Changes to a nanobody directed at a clostridial Hpt domain

The target was an Hpt domain-containing protein from Clostridium, with the sequence: MTNTIKYNLLNWGCDVETALNRFLNDETLYLECLKMLIDDETFEKLGESIRNNDISLAFDCSHTLKGVISNLEITPMLKIVIEILEPLRRGESQGLSNKYDLLIDSRDILKRIVYSK

The starting binder was a nanobody (VHH) of 120 residues: QVQLVETGGGLVQAGGSLRLSCAASGNIFSIKIFGWFRQAPGKQRELVAAILSNGRTGYADSVKGRFTISRDNTKGSVYLQMNSLKPEDTAVYYCAADRGFNIHGEPDYWGRGTQVTVSS

Here is the predicted structure of the unmutated complex.
């Protein structure tokens, strides 16, 4: 992981130091986990479940994503996924399409950081 | 549900080798990361090696160059090859697995452990 990627994650608000300690202080291992999060099909499954008003599936998808995002310390994404998850926990589905768009925007930010030249 | 069962522990002389196996069964394709942990008497459990579902590996500094983690996706087995063993490697070794990269806190699944004892 380059110093540029680490700096951009920190500047975006990620707790990179805590994450690295969890992953044997292995920057390459951590970077591979970030790439796997970016490619996780659960993002698309969440979007489909929201469009279909499938609250149970949307909750399962958002809960899964929250766990992964939290373990990788991607704090800006964590805030957004919690805002999706908590209404779903209460059985509420209003306004989630807008929050889902924000979540996808944050994945795009992460992708640009991780794959930056 | 995933079940993990470790084998291959035992008593070995310093400088020797052991190969630990972790048989994984159940919904193993949901696992993002496997890890080997160890716990020596009176010490905290520590992660020593990890392997991602894409095959990428990582090691604690104390075992780099001596230990190798590997995985057989067709059999659902994870292995730890331990070479140049030292008395300090004496511990109970645990296989662990997680669906969300939680290799620090409490991974979703743990094996029962296998004892490794390295005599001088």
């Amino acid at each position: 992981m380059t110093n540029t990627i680490k700096y951009n994650l920190l500047n975006w608000g990620c707790d990179v130091e805590t994450a690295l300690n969890r992953f044997l202080n292995d920057e390459t291992l951590y970077l591979e986990c970030l790439k796997m999060l970016i490619d996780d099909e659960t993002f698309e499954k969440l979007g489909e479940s929201i469009r279909n008003n499938d609250i149970s599936l949307a909750f399962d998808c958002s809960h899964t994503l929250k766990g992964v995002i939290s373990n990788l310390e991607i704090t800006p994404m964590l805030k957004i996924v919690i805002e999706i998850l908590e209404p779903l926990r209460r059985g509420e589905s209003q306004g989630l399409s807008n929050k889902y768009d924000l979540l996808i925007d944050s994945r795009d930010i992460l992708k640009r950081i991780v794959y930056s030249k | 549900q995933v079940q993990l069962v470790e084998t291959g522990g035992g008593l070995v002389q310093a400088g020797g080798s052991l190969r630990l196996s972790c048989a994984a069964s159940g919904n193993i394709f949901s696992i993002k990361i496997f890890g080997w942990f160890r716990q020596a008497p009176g010490k905290q459990r520590e992660l020593v090696a990890a392997i991602l579902s894409n095959g990428r590996t990582g090691y604690a500094d104390s075992v780099k160059g001596r230990f190798t983690i590997s995985r057989d996706n067709t059999k659902g087995s994870v292995y730890l090859q331990m070479n140049s063993l030292k008395p300090e490697d004496t511990a109970v070794y645990y296989c662990a697995a997680d669906r969300g990269f939680n290799i620090h806190g409490e991974p979703d699944y743990w094996g029962r452990g296998t004892q490794v004892t390295v005599s001088s």

The site comprised target residues R22, T28, L29, E32, C33, M36, V68, N71 and L72 in helices, and F23, L24 and D26 in loops. Numbering is sequential along each chain and follows no antibody scheme. Nothing was tested at the bench; all structures and effects on binding were computed. Each mutant was made from the best design so far, called the working design, and compared with it.

The first mutant combined G58D+I103L. In the binder, G58 of CDR2 grazed target L24, D26 and L29, while I103 of CDR3 rested against target F23. The binder carrying both changes was predicted to underperform the working design by a wide margin. It could not be placed reliably on the target. An aspartate at 58 may have been crowded, or repelled by target D26, although this mutant did not separate the two changes.

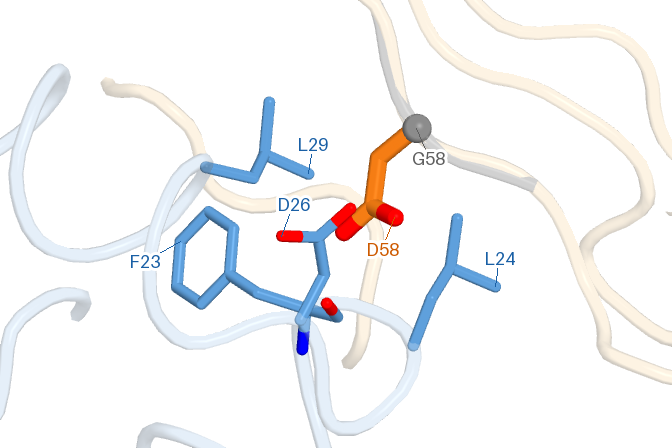
G58D laid onto the earlier design's pose near target F23, L24, D26 and L29, with the old side chain gray, the new one orange and target residues blue. Only one of the repeated predictions is pictured each time, with dashes for its possible hydrogen bonds; a bond that most other predictions lack is treated as absent in the text.

F101N replaced a CDR3 ring that lay against target F23, C33, M36 and V68. Modelling suggested that the change greatly loosened binding. No dependable pose emerged, probably because a small polar amide was a poor substitute for a phenyl ring among these hydrophobic side chains.

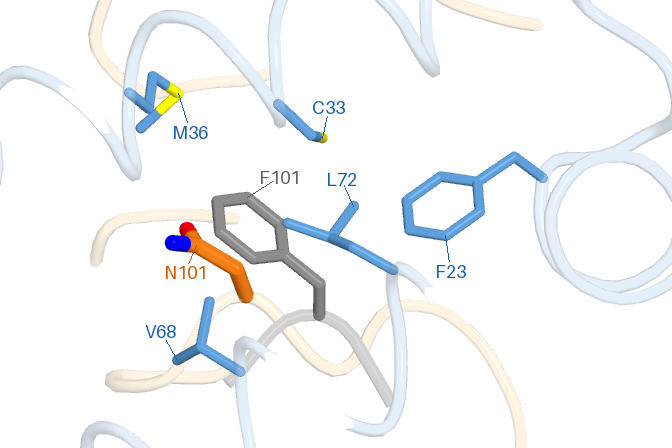
F101N with target F23, C33, M36, V68 and L72.

I103F+H104N altered neighbouring CDR3 residues that touched target F23 and R22, respectively. The pair left the nanobody a much weaker predicted binder. N104 still met R22, whereas F103 had left F23 and only brushed R22. The loop may have accommodated a ring at 103 poorly, or missed the histidine, but neither change could be blamed alone.

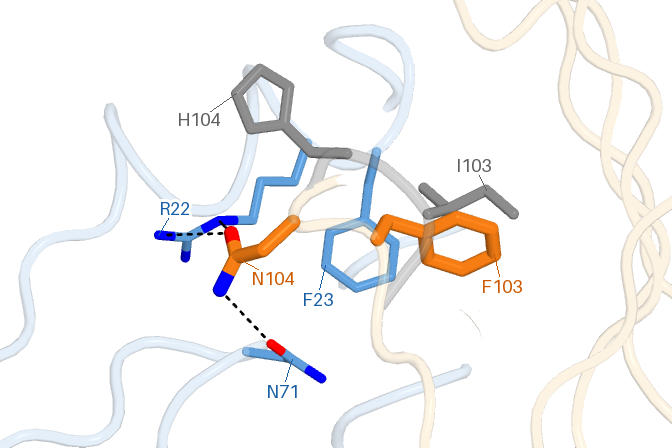
I103F+H104N with target R22, F23 and N71.

H104Y changed only the histidine beside target R22. This variant was predicted to bind the target far worse. The tyrosine kept the contact with R22, but the backbone of binder G100 lost its hydrogen bond to target N71. The larger ring therefore seemed to disturb the loop several residues away.

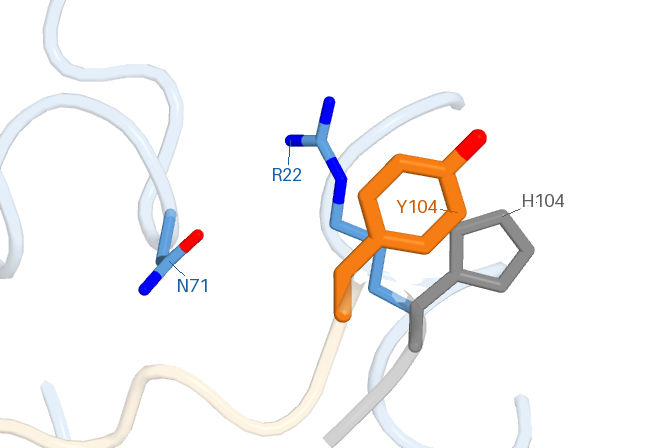
H104Y with target R22 and N71.

F101L+H104G reduced both the side chain facing target F23, C33, M36 and V68 and the one facing R22. The binder carrying them was predicted to underperform the working design. L101 retained F23 and C33 but no longer reached M36 or V68, while G104 formed a hydrogen bond with R22, backbone to backbone. Poorer coverage of the hydrophobic patch was a plausible cause, though the glycine may also have made the loop more flexible.

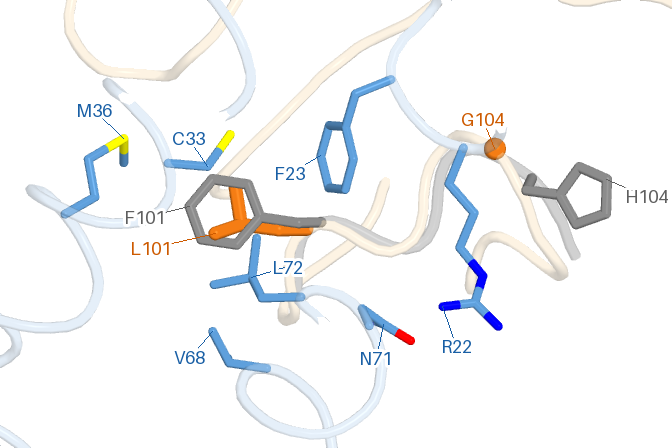
F101L+H104G with target R22, F23, C33, M36, V68, N71 and L72.

G58K placed a long, positive side chain where glycine had skimmed target L24, D26 and L29. The calculation suggested much looser binding and gave no trustworthy pose. Since mutants bearing either charge at 58 had fared badly, lack of room was a likelier explanation than repulsion by D26.

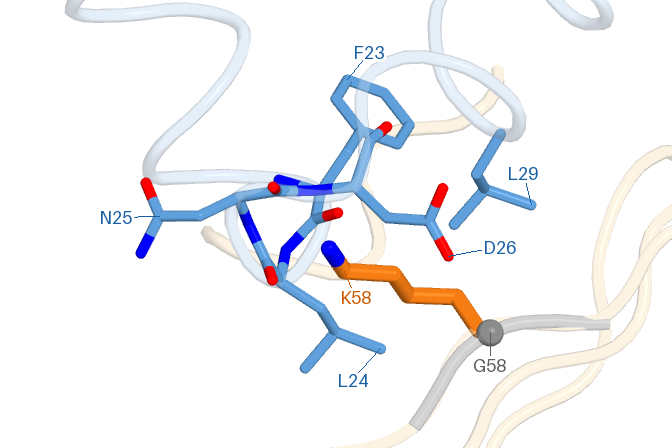
G58K laid onto the earlier design's pose near target F23, L24, N25, D26 and L29.

R99I+N102T changed a CDR3 arginine with no persistent target contact and an asparagine that lay against target N71. Together they left the nanobody a weaker binder in the prediction, and the pose shifted. I99 made no lasting contact either, while T102 now met target M36. Binder I33 gained contact with target L29, binder D98 reached M36, and binder R56 formed a salt bridge with target D26. However, binder L52 came away from target L29, C33 and M36, a loss for which the new contacts apparently did not compensate.

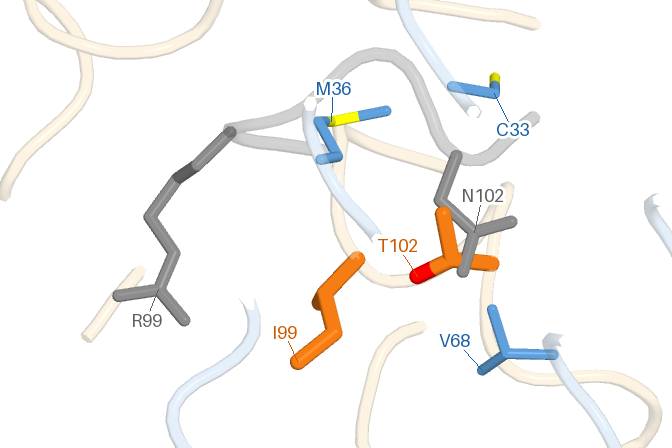
R99I+N102T near target C33, M36 and V68, with the old binder laid onto the new pose.

F101H put an imidazole in place of the phenyl ring that contacted target F23, C33, M36 and V68. The variant was predicted to bind far worse, and its position on the target was uncertain. A ring alone appeared insufficient: histidine, like asparagine, was probably too small and polar for this patch.

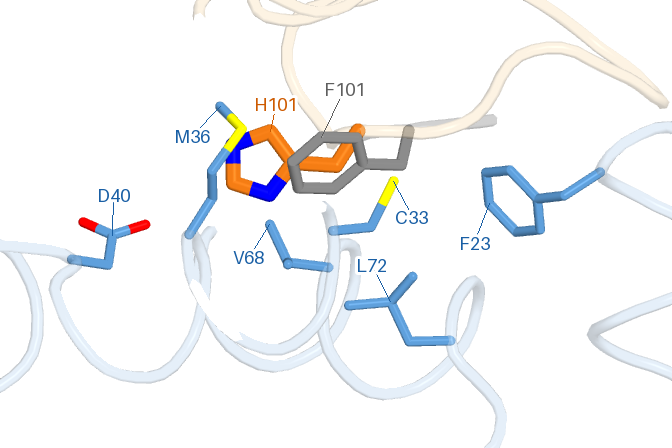
F101H laid onto the earlier design's pose near target F23, C33, M36, D40, V68 and L72.

N54Y+I103R replaced the CDR2 asparagine that hydrogen-bonded to target E32 and touched M36, along with the isoleucine on target F23. The binder carrying this pair was expected to fall far short of the working design. No reliable complex was obtained. Tyrosine may have disrupted the bond to E32, and arginine may have been repelled by target R22, but their effects could not be distinguished.

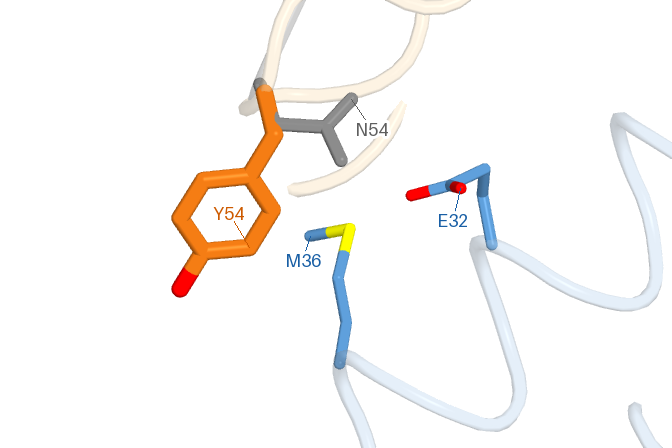
N54Y laid onto the earlier design's pose near target E32 and M36.

A50P changed a CDR2 alanine that only just reached target L24. The modelled complex suggested essentially unchanged binding, and the change was not kept. Proline sat more fully against L24, so the position appeared to tolerate it without profiting from the added contact.

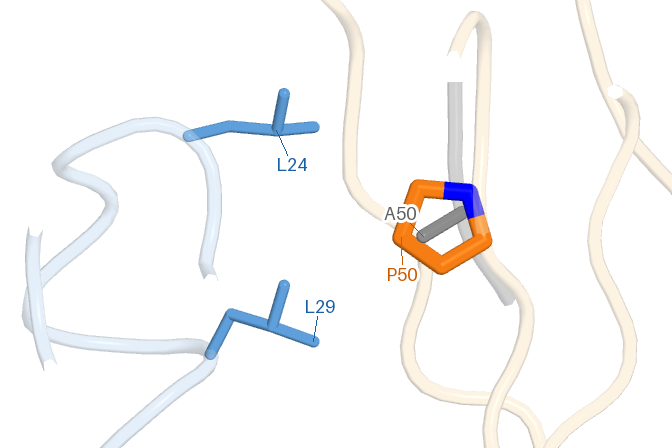
A50P with target L24 and L29.

S30T+I103L altered a CDR1 serine that had no regular partner on the target and the isoleucine against target F23. The pair left the nanobody a stronger predicted binder, and this mutant became the working design. Neither T30 nor L103 held a consistent target contact, so the contacts did not explain the gain, and neither change could be credited alone. The presence of I103L here did suggest that G58D had been the main liability in the first mutant.

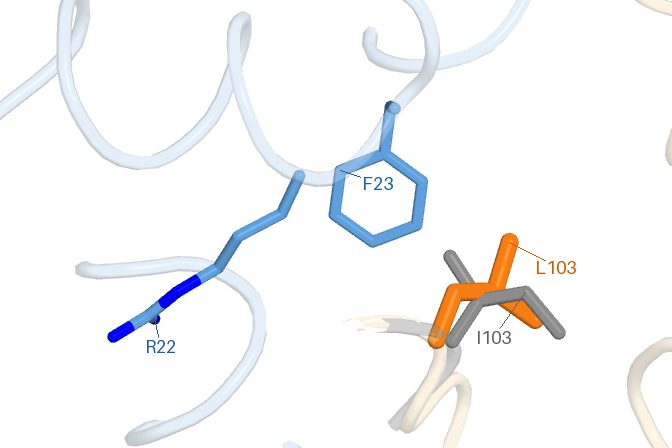
I103L with target R22 and F23.

N102H, made with S30T+I103L in place, replaced the asparagine beside target N71. This variant was predicted to bind far worse than the new working design. H102 met target G67, and binder K32 gained contact with target M36. The backbone hydrogen bond to N71 passed from binder G100 to F101, which lost the contact it had made with target L72 in the working design. The histidine seemed to have reseated CDR3 less favourably.

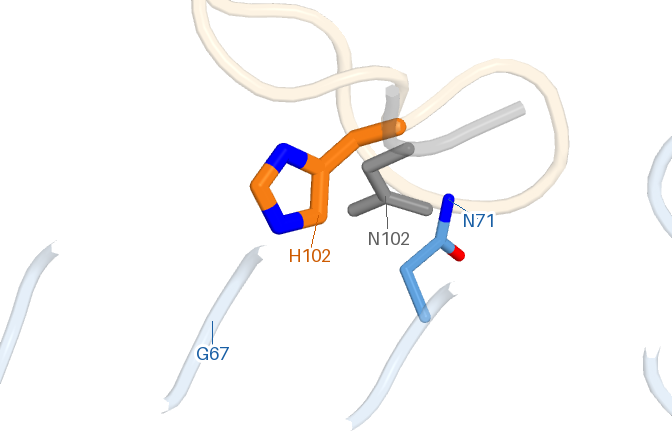
N102H with target G67 and N71.

R56T shortened a CDR2 side chain that lay along target T28, L29 and E32. The binder carrying it was predicted to outperform the working design, and the change was carried forward. T56 kept L29 and E32 while giving up T28. A compact threonine may have preserved the useful packing without the cost of immobilising a long, flexible arginine.

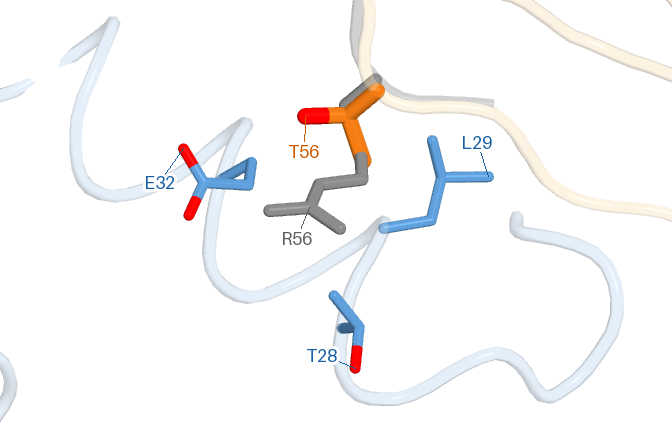
R56T with target T28, L29 and E32.

L52W enlarged the CDR2 leucine seated among target L29, E32, C33 and M36. Modelling suggested that it sharply loosened binding relative to the working design, which now included R56T. No convincing pose was found, presumably because the indole was too bulky for the space that leucine occupied.

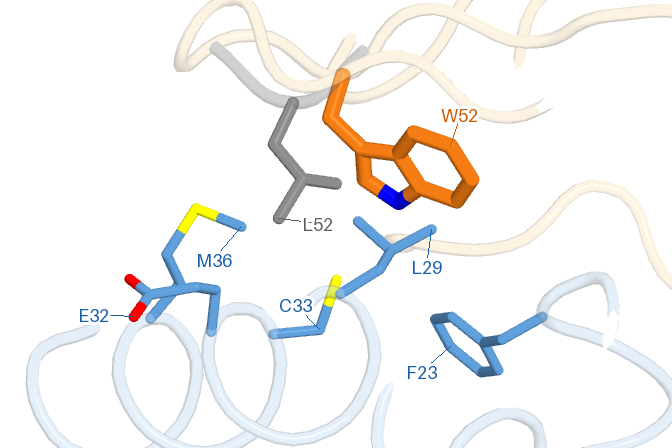
L52W with target F23, L29, E32, C33 and M36.

I33P+L52D replaced a CDR1 isoleucine that touched target F23, together with the leucine against target L29, E32, C33 and M36. These changes left a far weaker predicted binder with no well-defined pose. Aspartate would have brought a negative charge onto a largely hydrophobic surface beside E32, and proline could have distorted the binder's backbone. Either might have been responsible.

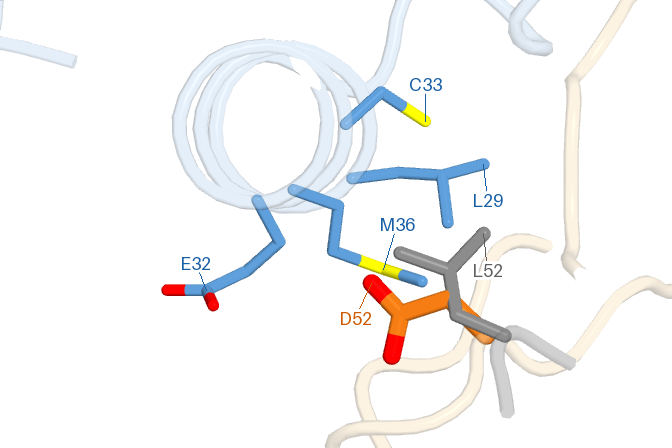
L52D laid onto the earlier design's pose near target L29, E32, C33 and M36.

L52V put a shorter hydrophobic side chain in place of the same leucine, which spanned target L29, E32, C33 and M36. The variant was predicted to bind worse. Valine retained only L29, which suggested that this position needed the reach of leucine as well as its hydrophobicity.

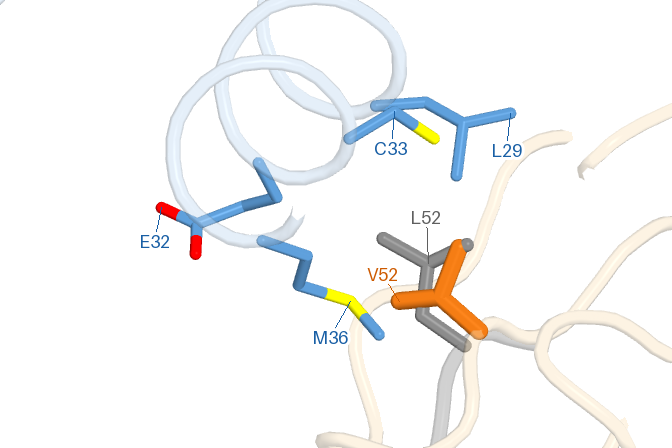
L52V with target L29, E32, C33 and M36.

The best design overall carried S30T+R56T+I103L. It was predicted to bind far better than the starting nanobody, and its interface was modelled with confidence.

Its sequence was: QVQLVETGGGLVQAGGSLRLSCAASGNIFTIKIFGWFRQAPGKQRELVAAILSNGTTGYADSVKGRFTISRDNTKGSVYLQMNSLKPEDTAVYYCAADRGFNLHGEPDYWGRGTQVTVSS

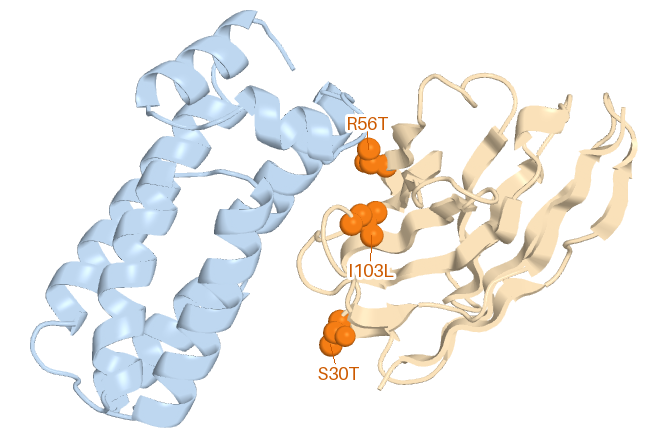
The whole final complex, with the target pale blue, the binder pale orange and the side chains changed by S30T+R56T+I103L as orange spheres.

Taken together, the predictions favoured a binder built around two hydrophobic anchors. Position 101 called for a large, nonpolar ring, with phenylalanine covering target F23, C33, M36, V68 and L72. Position 52 called for an aliphatic side chain the size of leucine against target L29, E32, C33 and M36. Hydrogen bonds from binder N54 to target E32 and from the binder G100 backbone to target N71 flanked these anchors. Binder N102 and H104 were best retained, both lying against target N71 and the histidine also against R22. Binder K32, I33 and L47 completed the interface at target M36, F23 and L24, respectively.

The predictions also favoured threonine over arginine at binder position 56, T30 and L103 as a pair, and glycine left in place at 58. They argued against polar replacements at 101, shorter or much bulkier side chains at 52, charged side chains at 58, and CDR3 changes that displaced the G100 hydrogen bond or drew L52 away from the target, even when new contacts formed elsewhere.